# Side-chain recognition between a minibinder and a Rieske domain-containing protein

The target was a Rieske domain-containing protein from tetrapods, and the sequence used may represent only one domain of it.

Target sequence: MKLKVLPILSAGSCKFLENWLTLAFLSFNMNSSVLQEHPASGSQNMGQTRSKPEEEDDSAVLVAQEEDFKESKRVRARVNDREVVIFYHDGKYNALDLRCYHAGGPLHLGEIEDIGGQTCVICPWHKYKIALATGEGLYEGSDPQDPKETMWFSKGVKQRIHKVMVRNGGVYVKLSDTRIQCESDYYTSKTFDEDNNMLGS

Its site centred on a helical stretch near the amino terminus, rich in leucine and aromatic side chains. The binder was an 86-residue minibinder with three helices.

Starting sequence: SMSPAQLRRMAREMEEALQVLENMIEELRRYYGPDNPELQELRRELRRIRRYHERIEPTEEDLKDVLMEIRELHDMIMDYSERNSQ

Structure prediction before any mutation:
């Protein structure tokens, strides 16, 4: 009998979770260990989003100058109380909600990689891949035609993107229409108290 | 691959698992104190996972994400308990 392992947590709860996790991983055909990353195998040349000459728009907000991207290639900004990050990559500006749709991770700290023919930011917390041009969440799965190979799939749009306009050396952001729901909306500061995760008992 | 009915069942089971994890965290908080910063962090992670699970439709890929989060939280709870039981 092992006595030193059970001072506080009930044996029933521990056993339930261990058994349930085992069965759940089997149901999804998943390894219970850490998932391995796969190299991108596809070479699709998806169209680049170019900086657009834009007409003047009163709702667009000046957030940076073009020279602010020379060293960091990214700028974080607050547009009408919404945190965004603007990336400059391959001559294109892309603006997204700053907080990752999955867990609120800081996308401005993420690396940029080409994945499945699309330029993506990789959230530093859980390595979620988000396409800069579309806001789609990408994931790697088995190729249905050859199960020994993998390919990239989309979960659909998960991260809200915003319009970027460059005018007279200034970088402007126009927020997308928030009446259409997007999963990254959950982590914006406007709809969630920053101290709610620290509720007093 | 799982049918829509199987996915809905798995989603309900995940809510049960999250409730058990919450109970385990609260047992640790009662024993080690409610102001313990590591236990407060575990509680915040539990609440984050539950909010994510409640927002998503039960697609296979999104439920796999939730399952990984539940596994990691469970490992963190057990690690805390083991480290502090001595």
């Amino acid at each position: 009998m092992k006595l030193k392992v059970l001072p506080i947590l009930s044996a029933g709860s521990c056993k339930f979770l261990e058994n349930w996790l085992t069965l759940a991983f089997l149901s999804f055909n998943m390894n219970s260990s850490v998932l391995q990353e796969h190299p991108a195998s596809g070479s699709q040349n998806m169209g680049q989003t170019r900086s657009k000459p834009e007409e003047e728009d009163d709702s667009a907000v000046l957030v940076a100058q073009e020279e602010d991207f020379k060293e960091s290639k990214r700028v974080r900004a607050r547009v009408n109380d919404r945190e965004v990050v603007i990336f400059y990559h391959d001559g294109k500006y892309n603006a997204l909600d700053l907080r990752c749709y999955h867990a609120g991770g800081p996308l401005h700290l993420g690396e940029i990689e080409d994945i499945g023919g699309q330029t993506c930011v990789i959230c530093p917390w859980h390595k979620y891949k988000i396409a800069l041009a579309t806001g789609e969440g990408l994931y790697e799965g088995s190729d249905p035609q050859d199960p020994k190979e993998t390919m990239w799939f989309s979960k659909g749009v998960k991260q809200r993107i915003h319009k970027v306009m460059v005018r007279n050396g200034g970088v402007y952001v126009k927020l997308s229409d928030t009446r259409i729901q997007c999963e990254s909306d959950y982590y914006t500061s406007k709809t969630f108290d920053e101290d709610n995760n620290m509720l007093g008992s | 691959s799982m049918s829509p009915a199987q996915l809905r069942r798995m989603a309900r089971e995940m809510e049960e698992a999250l409730q058990v994890l919450e109970n385990m965290i609260e047992e640790l908080r009662r024993y080690y104190g409610p102001d313990n910063p590591e236990l407060q962090e575990l509680r915040r992670e539990l609440r984050r996972i539950r909010r994510y699970h409640e927002r998503i439709e039960p697609t296979e890929e999104d439920l796999k994400d939730v399952l990984m989060e539940i596994r990691e939280l469970h490992d963190m709870i057990m690690d805390y308990s083991e480290r502090n039981s001595q």

At the outset, binder helices 1 and 3 lay against target Leu17, Trp20, Leu21, Phe25 and Phe28, and the end of helix 1 covered target Ile8 and Leu9. All structures and outcomes described here were predicted by a model, and none was tested by experiment. Each design was made from, and compared with, the best sequence so far, called the parent sequence.

1. Editing Glu16 to Gly, Glu27 to Asp and Tyr31 to His, all in helix 1, left predicted binding essentially unchanged. Position 16 had no steady partner before or after, position 27 still only grazed the target's Ile8 and Leu9, and histidine replaced tyrosine against target Ile8. The binder shifted and its Arg55 gained a salt bridge to target Glu183, with no net benefit. The starting sequence remained the parent.

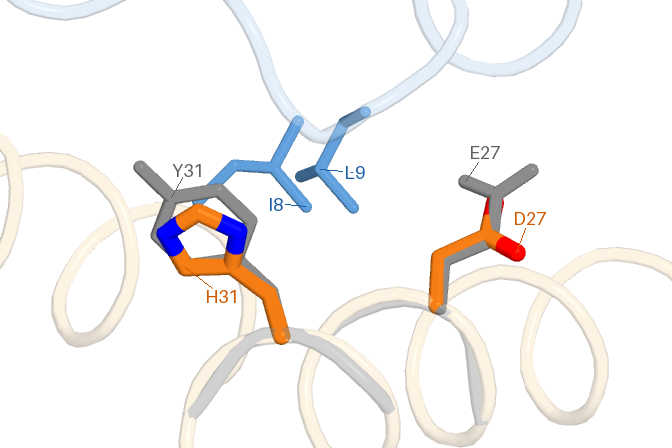
Glu27 to Asp and Tyr31 to His beside target Ile8 and Leu9, with the old binder laid onto the new pose, old side chains gray, new ones orange and target residues blue. In every panel, a dashed line is a polar contact in that particular model; the text follows the consensus of the predictions, so the two can differ.

2. With Glu16 to Gly and Gln19 to Asn in helix 1, and Arg71 to Val in helix 3, predicted affinity rose. Gln19 had lacked a steady partner, whereas Asn19 hydrogen-bonded to the backbone of target Leu62 and Arg78 and rested against Val63 and Ala77 in the target's strands. Gly16 brushed target Val61 and Leu62. Val71 kept the contact with target Phe25 and exchanged Leu21 for Leu35. The pose shifted, bringing binder Arg12 to target Asp58 and Ser59. Smaller side chains may have let helix 1 approach the strands, although no single edit could be credited. All three were carried forward.

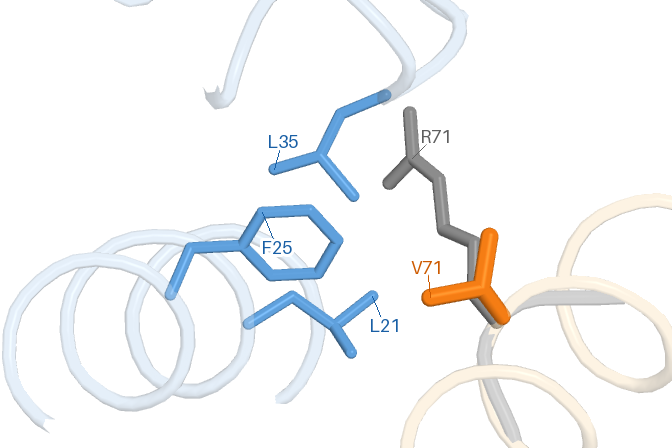
Arg71 to Val with target Leu21, Phe25 and Leu35, the old binder superposed on the new pose.

3. Tyr31 to His, made alone at the end of helix 1, came out behind in the prediction. Both rings touched target Ile8, so no lost contact explained the result. The smaller, more polar imidazole may simply have been a poorer partner for isoleucine. The parent sequence was kept.

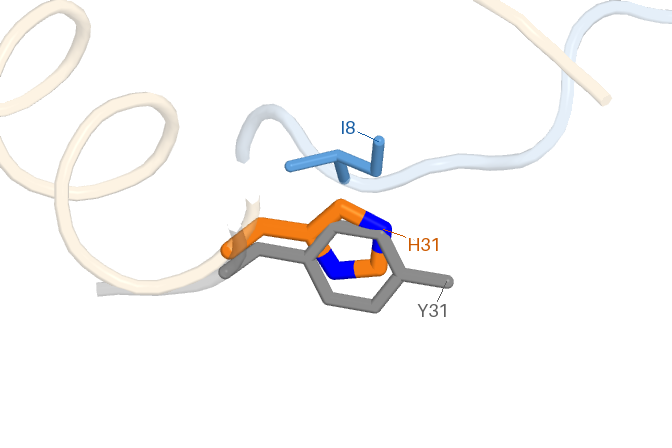
Tyr31 to His beside target Ile8.

4. The combination of Tyr31 to His, Arg50 to Met and Glu60 to Tyr, one edit in each helix, was less likely to bind, by the model. His31 stayed on target Ile8. Met50 removed a like-charge pairing with target Arg78 but also gave up that contact, while Tyr60 remained against target Phe28 and added a hydrogen bond to its backbone. The binder moved, and its Arg12 and Glu15 lost some of their contacts, which may have outweighed the local gains. None of these edits was kept.

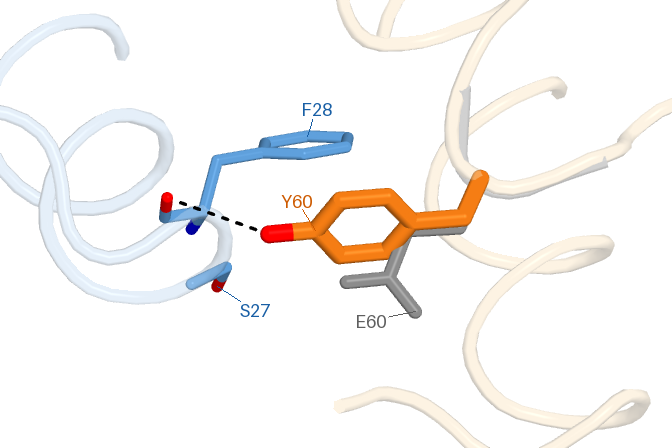
Glu60 to Tyr near target Ser27 and Phe28, the old binder superposed on the new pose.

5. Glu15 to Arg, in helix 1, was predicted to be severely damaging. Glutamate had lain against target Val61, Arg78 and Val79 and hydrogen-bonded to the backbone of Asp81 and Asn80, despite the aspartate's negative charge. Arginine found no steady partner, and in the shifted pose binder Arg12 left target Asp58 and Ser59. A long cation was probably ill suited to a spot so near target Arg78. The edit was discarded.

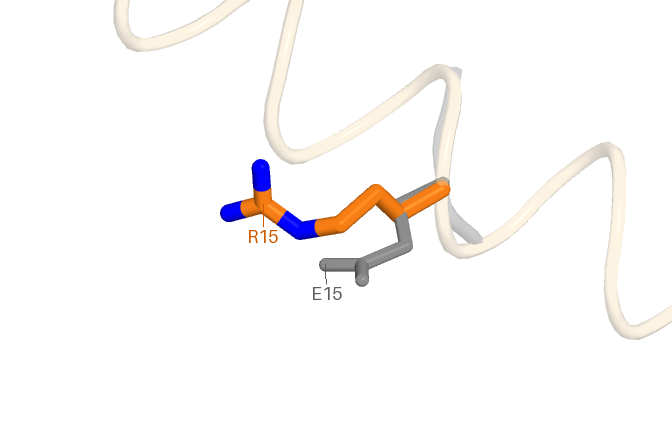
Glu15 to Arg, the old binder superposed on the new pose, with no target residue near enough to draw.

6. When Glu15 to Gln was paired with Tyr31 to His, predicted binding improved. Gln15 kept the contact with target Val61 and hydrogen-bonded to both the backbone and the side chain of target Asn80, without the like charge near Asp81. His31 still touched target Ile8, now joined by binder Glu27. Since His31 alone had been unfavorable in the same parent sequence, the neutral amide was the likelier source of the gain, though it was not tried separately. Both edits were carried forward.

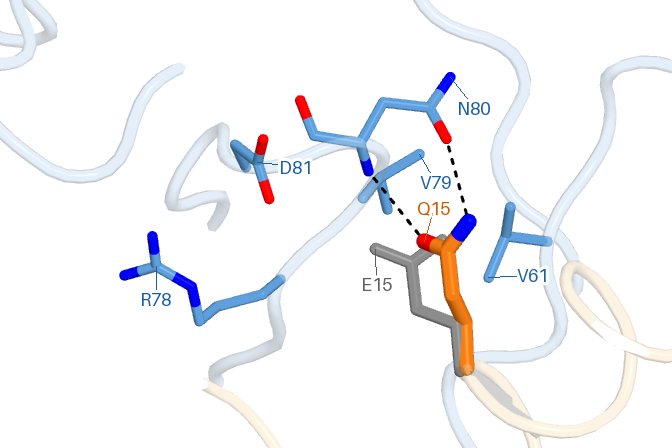
Glu15 to Gln among target Val61, Arg78, Val79, Asn80 and Asp81.

7. After Glu54 to Ala in helix 2, with Lys64 to Arg and Val71 to Lys in helix 3, predicted affinity fell. Ala54 relieved a like-charge approach to target Asp81 but forfeited a salt bridge to target Arg78. Arg64 held target Phe28 and lost Met30, while Lys71 held target Phe25 and lost Leu35. Binder Asp75 also lost its hydrogen bonds to target Gln36 and His38. Any of these losses could have contributed, and the parent sequence stood.

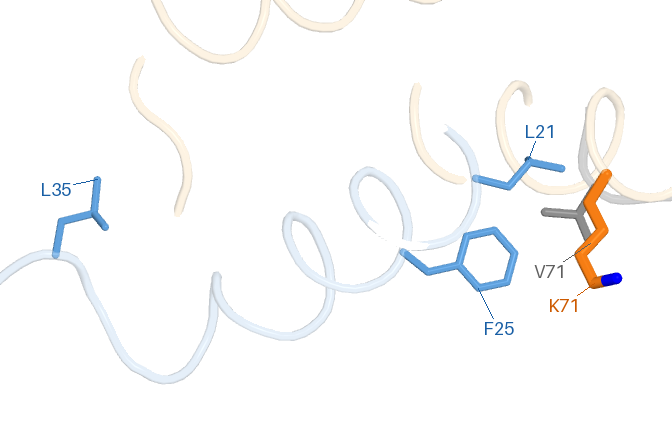
Val71 to Lys with target Leu21, Phe25 and Leu35.

8. Met14 to Phe, in helix 1, came out far behind in the prediction. Like methionine, the ring touched target Trp20 and Phe28, but binder Met2, Met10 and Arg12 lost contact with target Ser27, Ala24 and Ser59, respectively. A flexible chain presumably fitted beside these aromatics where a rigid ring disturbed its neighbors. Methionine was retained.

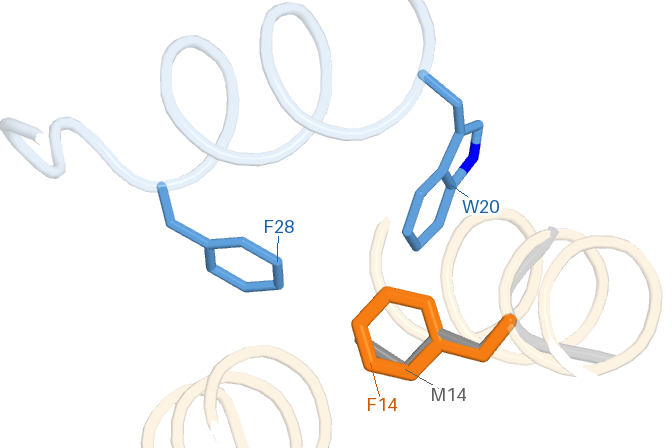
Met14 to Phe with target Trp20 and Phe28, the old binder superposed on the new pose.

9. Changing Ile70 to Leu in helix 3 greatly reduced predicted binding. Either isomer touched target Trp20, yet the pose shifted: binder Met68 gained target Phe25, while binder Arg12 lost its hydrogen bond to target Asp58 and its contacts with Ser59 and Val61. The position of the side-chain branch may have determined how the whole bundle sat on the tryptophan. Isoleucine stayed.

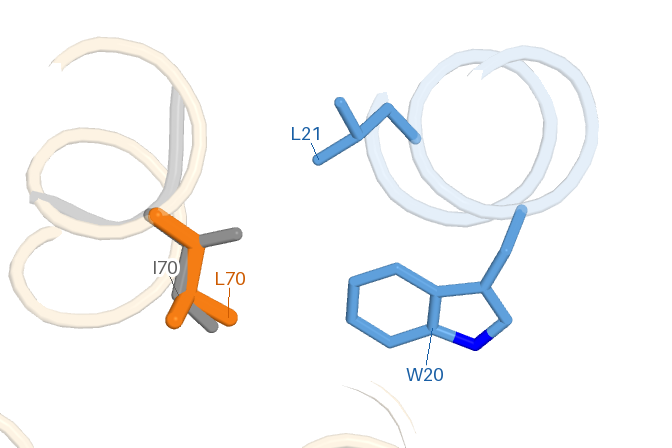
Ile70 to Leu with target Trp20 and Leu21, the old binder superposed on the new pose.

10. The design with Arg47 to Glu in helix 2 and Met68 to Ile in helix 3 was much less likely to bind, by the model. Position 47 had no steady contact in either form. Ile68 kept target Met30 and added Tyr139 and Lys155, and the repositioned binder formed hydrogen bonds to target Ser10, His102 and His126. Binder Arg12, however, again lost contacts around target Asp58. The new interactions apparently did not compensate for the altered seating, and both edits were dropped.

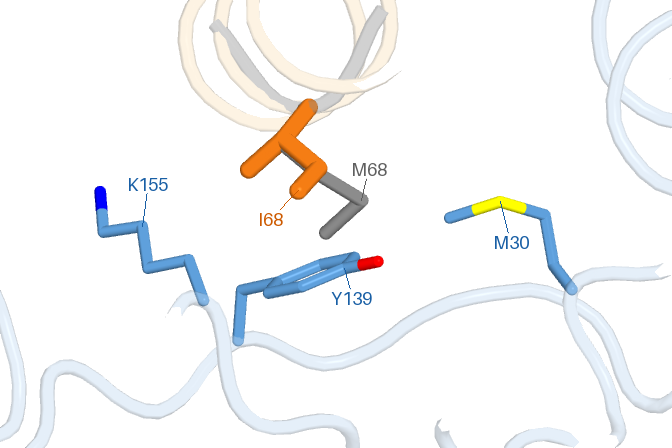
Met68 to Ile with target Met30, Tyr139 and Lys155, the old binder superposed on the new pose.

11. Arg30 to Tyr, late in helix 1, was predicted to be advantageous. Arginine had only grazed target Ser72, and tyrosine had no steady partner. Binder Arg29 gained a hydrogen bond to the backbone of target Gly200, while binder Glu27 left target Ile8. These small changes did not clearly explain the improvement. Tyr30 entered the parent sequence.

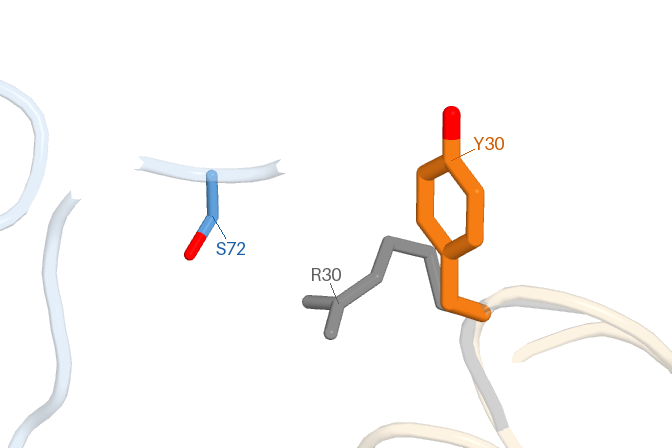
Arg30 to Tyr with target Ser72.

12. Met24 to Leu, in helix 1, was predicted to be tolerated, with no clear gain or loss. Leucine preserved the contacts with target Leu9 and Ser13 but no longer reached Leu17. Binder Arg47 gained a salt bridge to target Glu194 as binder Arg29 lost its bond to target Gly200, changes that may have balanced out. The parent sequence kept methionine.

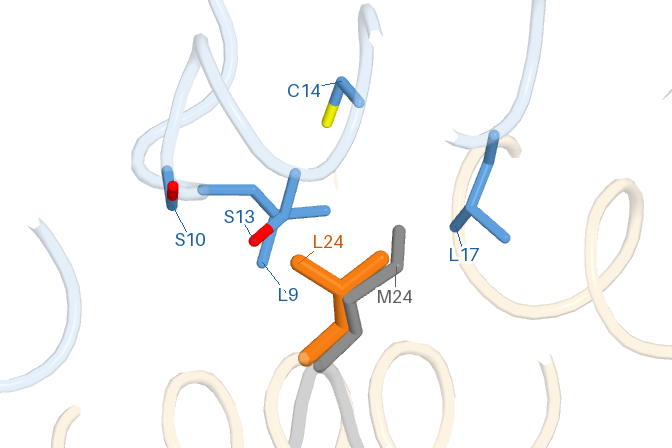
Met24 to Leu among target Leu9, Ser10, Ser13, Cys14 and Leu17.

13. With Asn23 to Tyr in helix 1 and Leu67 to Met in helix 3, predicted affinity fell sharply. Asn23 had hydrogen-bonded to the backbone of target Val63, and Leu67 had nestled among target Trp20, Ala24, Phe25, Phe28 and Met30. The model could not place this design reliably, so its contacts were unknown. Either a lost backbone bond or a disturbed hydrophobic fit could have been responsible, and neither edit was kept.

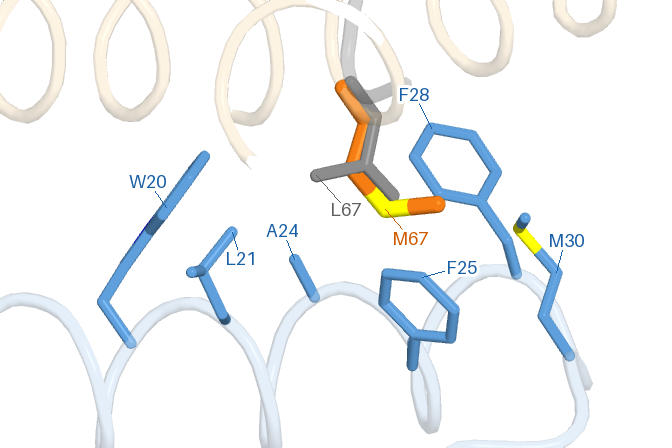
Leu67 to Met, laid onto the earlier design's pose, with target Trp20, Leu21, Ala24, Phe25, Phe28 and Met30.

14. Gln15 to Arg together with Asn19 to Gln, both in helix 1, came out far behind in the prediction. The original amides had bonded to target Asn80, Leu62 and Arg78, but neither replacement made a steady contact. The pose shifted and binder Arg12 lost contacts too. The effects could not be separated, although Arg15 in design 5 and Gln19 at the start had likewise lacked partners. The parent sequence was unchanged.

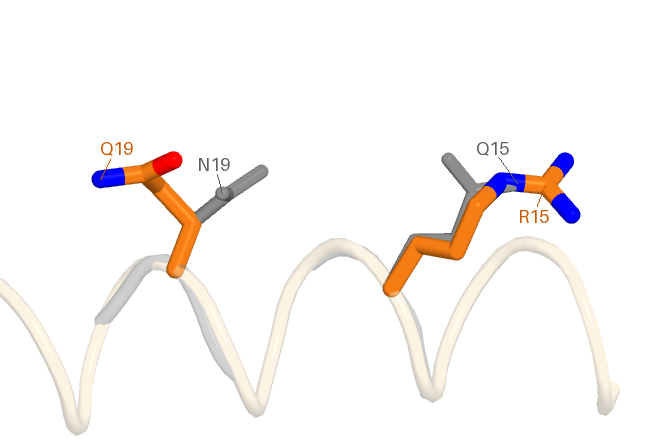
Gln15 to Arg and Asn19 to Gln, the old binder superposed on the new pose, with no target residue near enough to draw.

15. Arg12 to Glu and His31 to Tyr in helix 1, with His74 to Phe in helix 3, strongly reduced predicted binding. Glu12 lost all of arginine's contacts with target Asp58, Ser59 and Val61, plausibly through repulsion by the aspartate. As the binder moved, its Gln15 also left target Val61 and Asn80. Tyr31 stayed on target Ile8, and Phe74 added target Cys14, Glu18 and His38 to the existing Leu17 and Leu21 contacts. Broader contact on helix 3 thus did not rescue the design, and it was set aside.

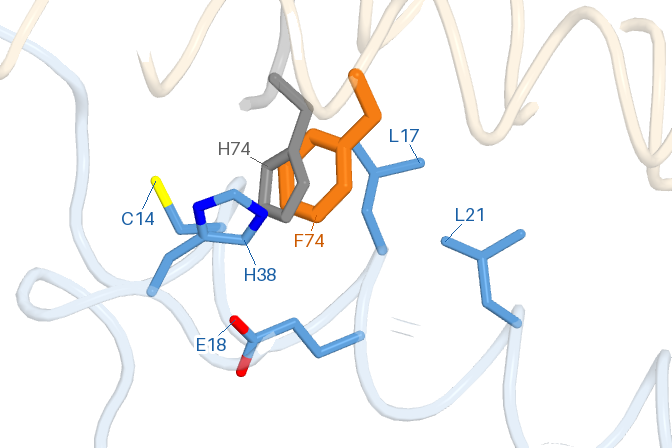
His74 to Phe among target Cys14, Leu17, Glu18, Leu21 and His38.

16. Leu7 to Ala, Met10 to Ser and Gln15 to Phe, all in helix 1, made the design far less likely to bind, by the model. Leu7 had brushed target Phe28, Met10 had covered target Ala24 and Phe28, and Gln15 had bonded to target Asn80. No dependable pose emerged, so the loss of nonpolar surface and of a hydrogen-bonding amide remained only possible causes. The edits were not kept.

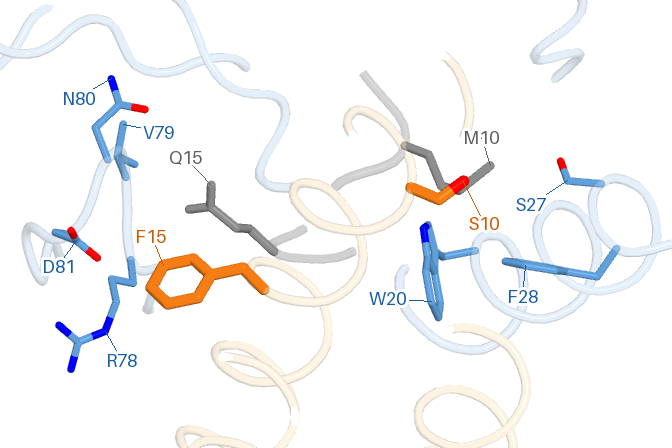
Gln15 to Phe and Met10 to Ser with target Trp20, Ser27, Phe28 and Arg78 through Asp81.

The best overall was design 11, which came out far ahead of the start in the prediction and had a confidently modelled interface. It carried Glu15 to Gln, Glu16 to Gly, Gln19 to Asn, Arg30 to Tyr, Tyr31 to His and Arg71 to Val.

Final sequence: SMSPAQLRRMAREMQGALNVLENMIEELRYHYGPDNPELQELRRELRRIRRYHERIEPTEEDLKDVLMEIVELHDMIMDYSERNSQ

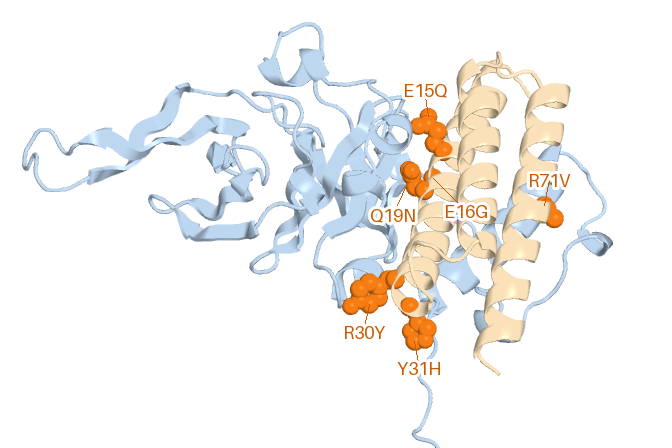
The whole final complex, with the target pale blue, the binder pale orange and side chains that differ from the start as orange spheres.

The predictions favored a binder that engaged two kinds of surface at once. On the target's hydrophobic helix, binder Met10, Met14, Val20, Leu67, Ile70 and Val71 supplied nonpolar, nonaromatic side chains. Shape mattered most near target Trp20, where Phe14 and Leu70 were each strongly disfavored, whereas binder position 24 accepted methionine or leucine.

Along the target's strands and adjoining loops, the predictions favored side chains that bonded to backbone: binder Arg12 and the neutral amides Gln15, Asn19 and Asn23, with Gly16 alongside and Glu54 paired with target Arg78. Most of these preferences rested on combined edits. Binder Tyr30 was favored on its own, for no evident structural reason. The predictions argued against arginine at binder position 15, and against edits that gained contacts elsewhere while drawing helix 1 away from the target loop around Asp58.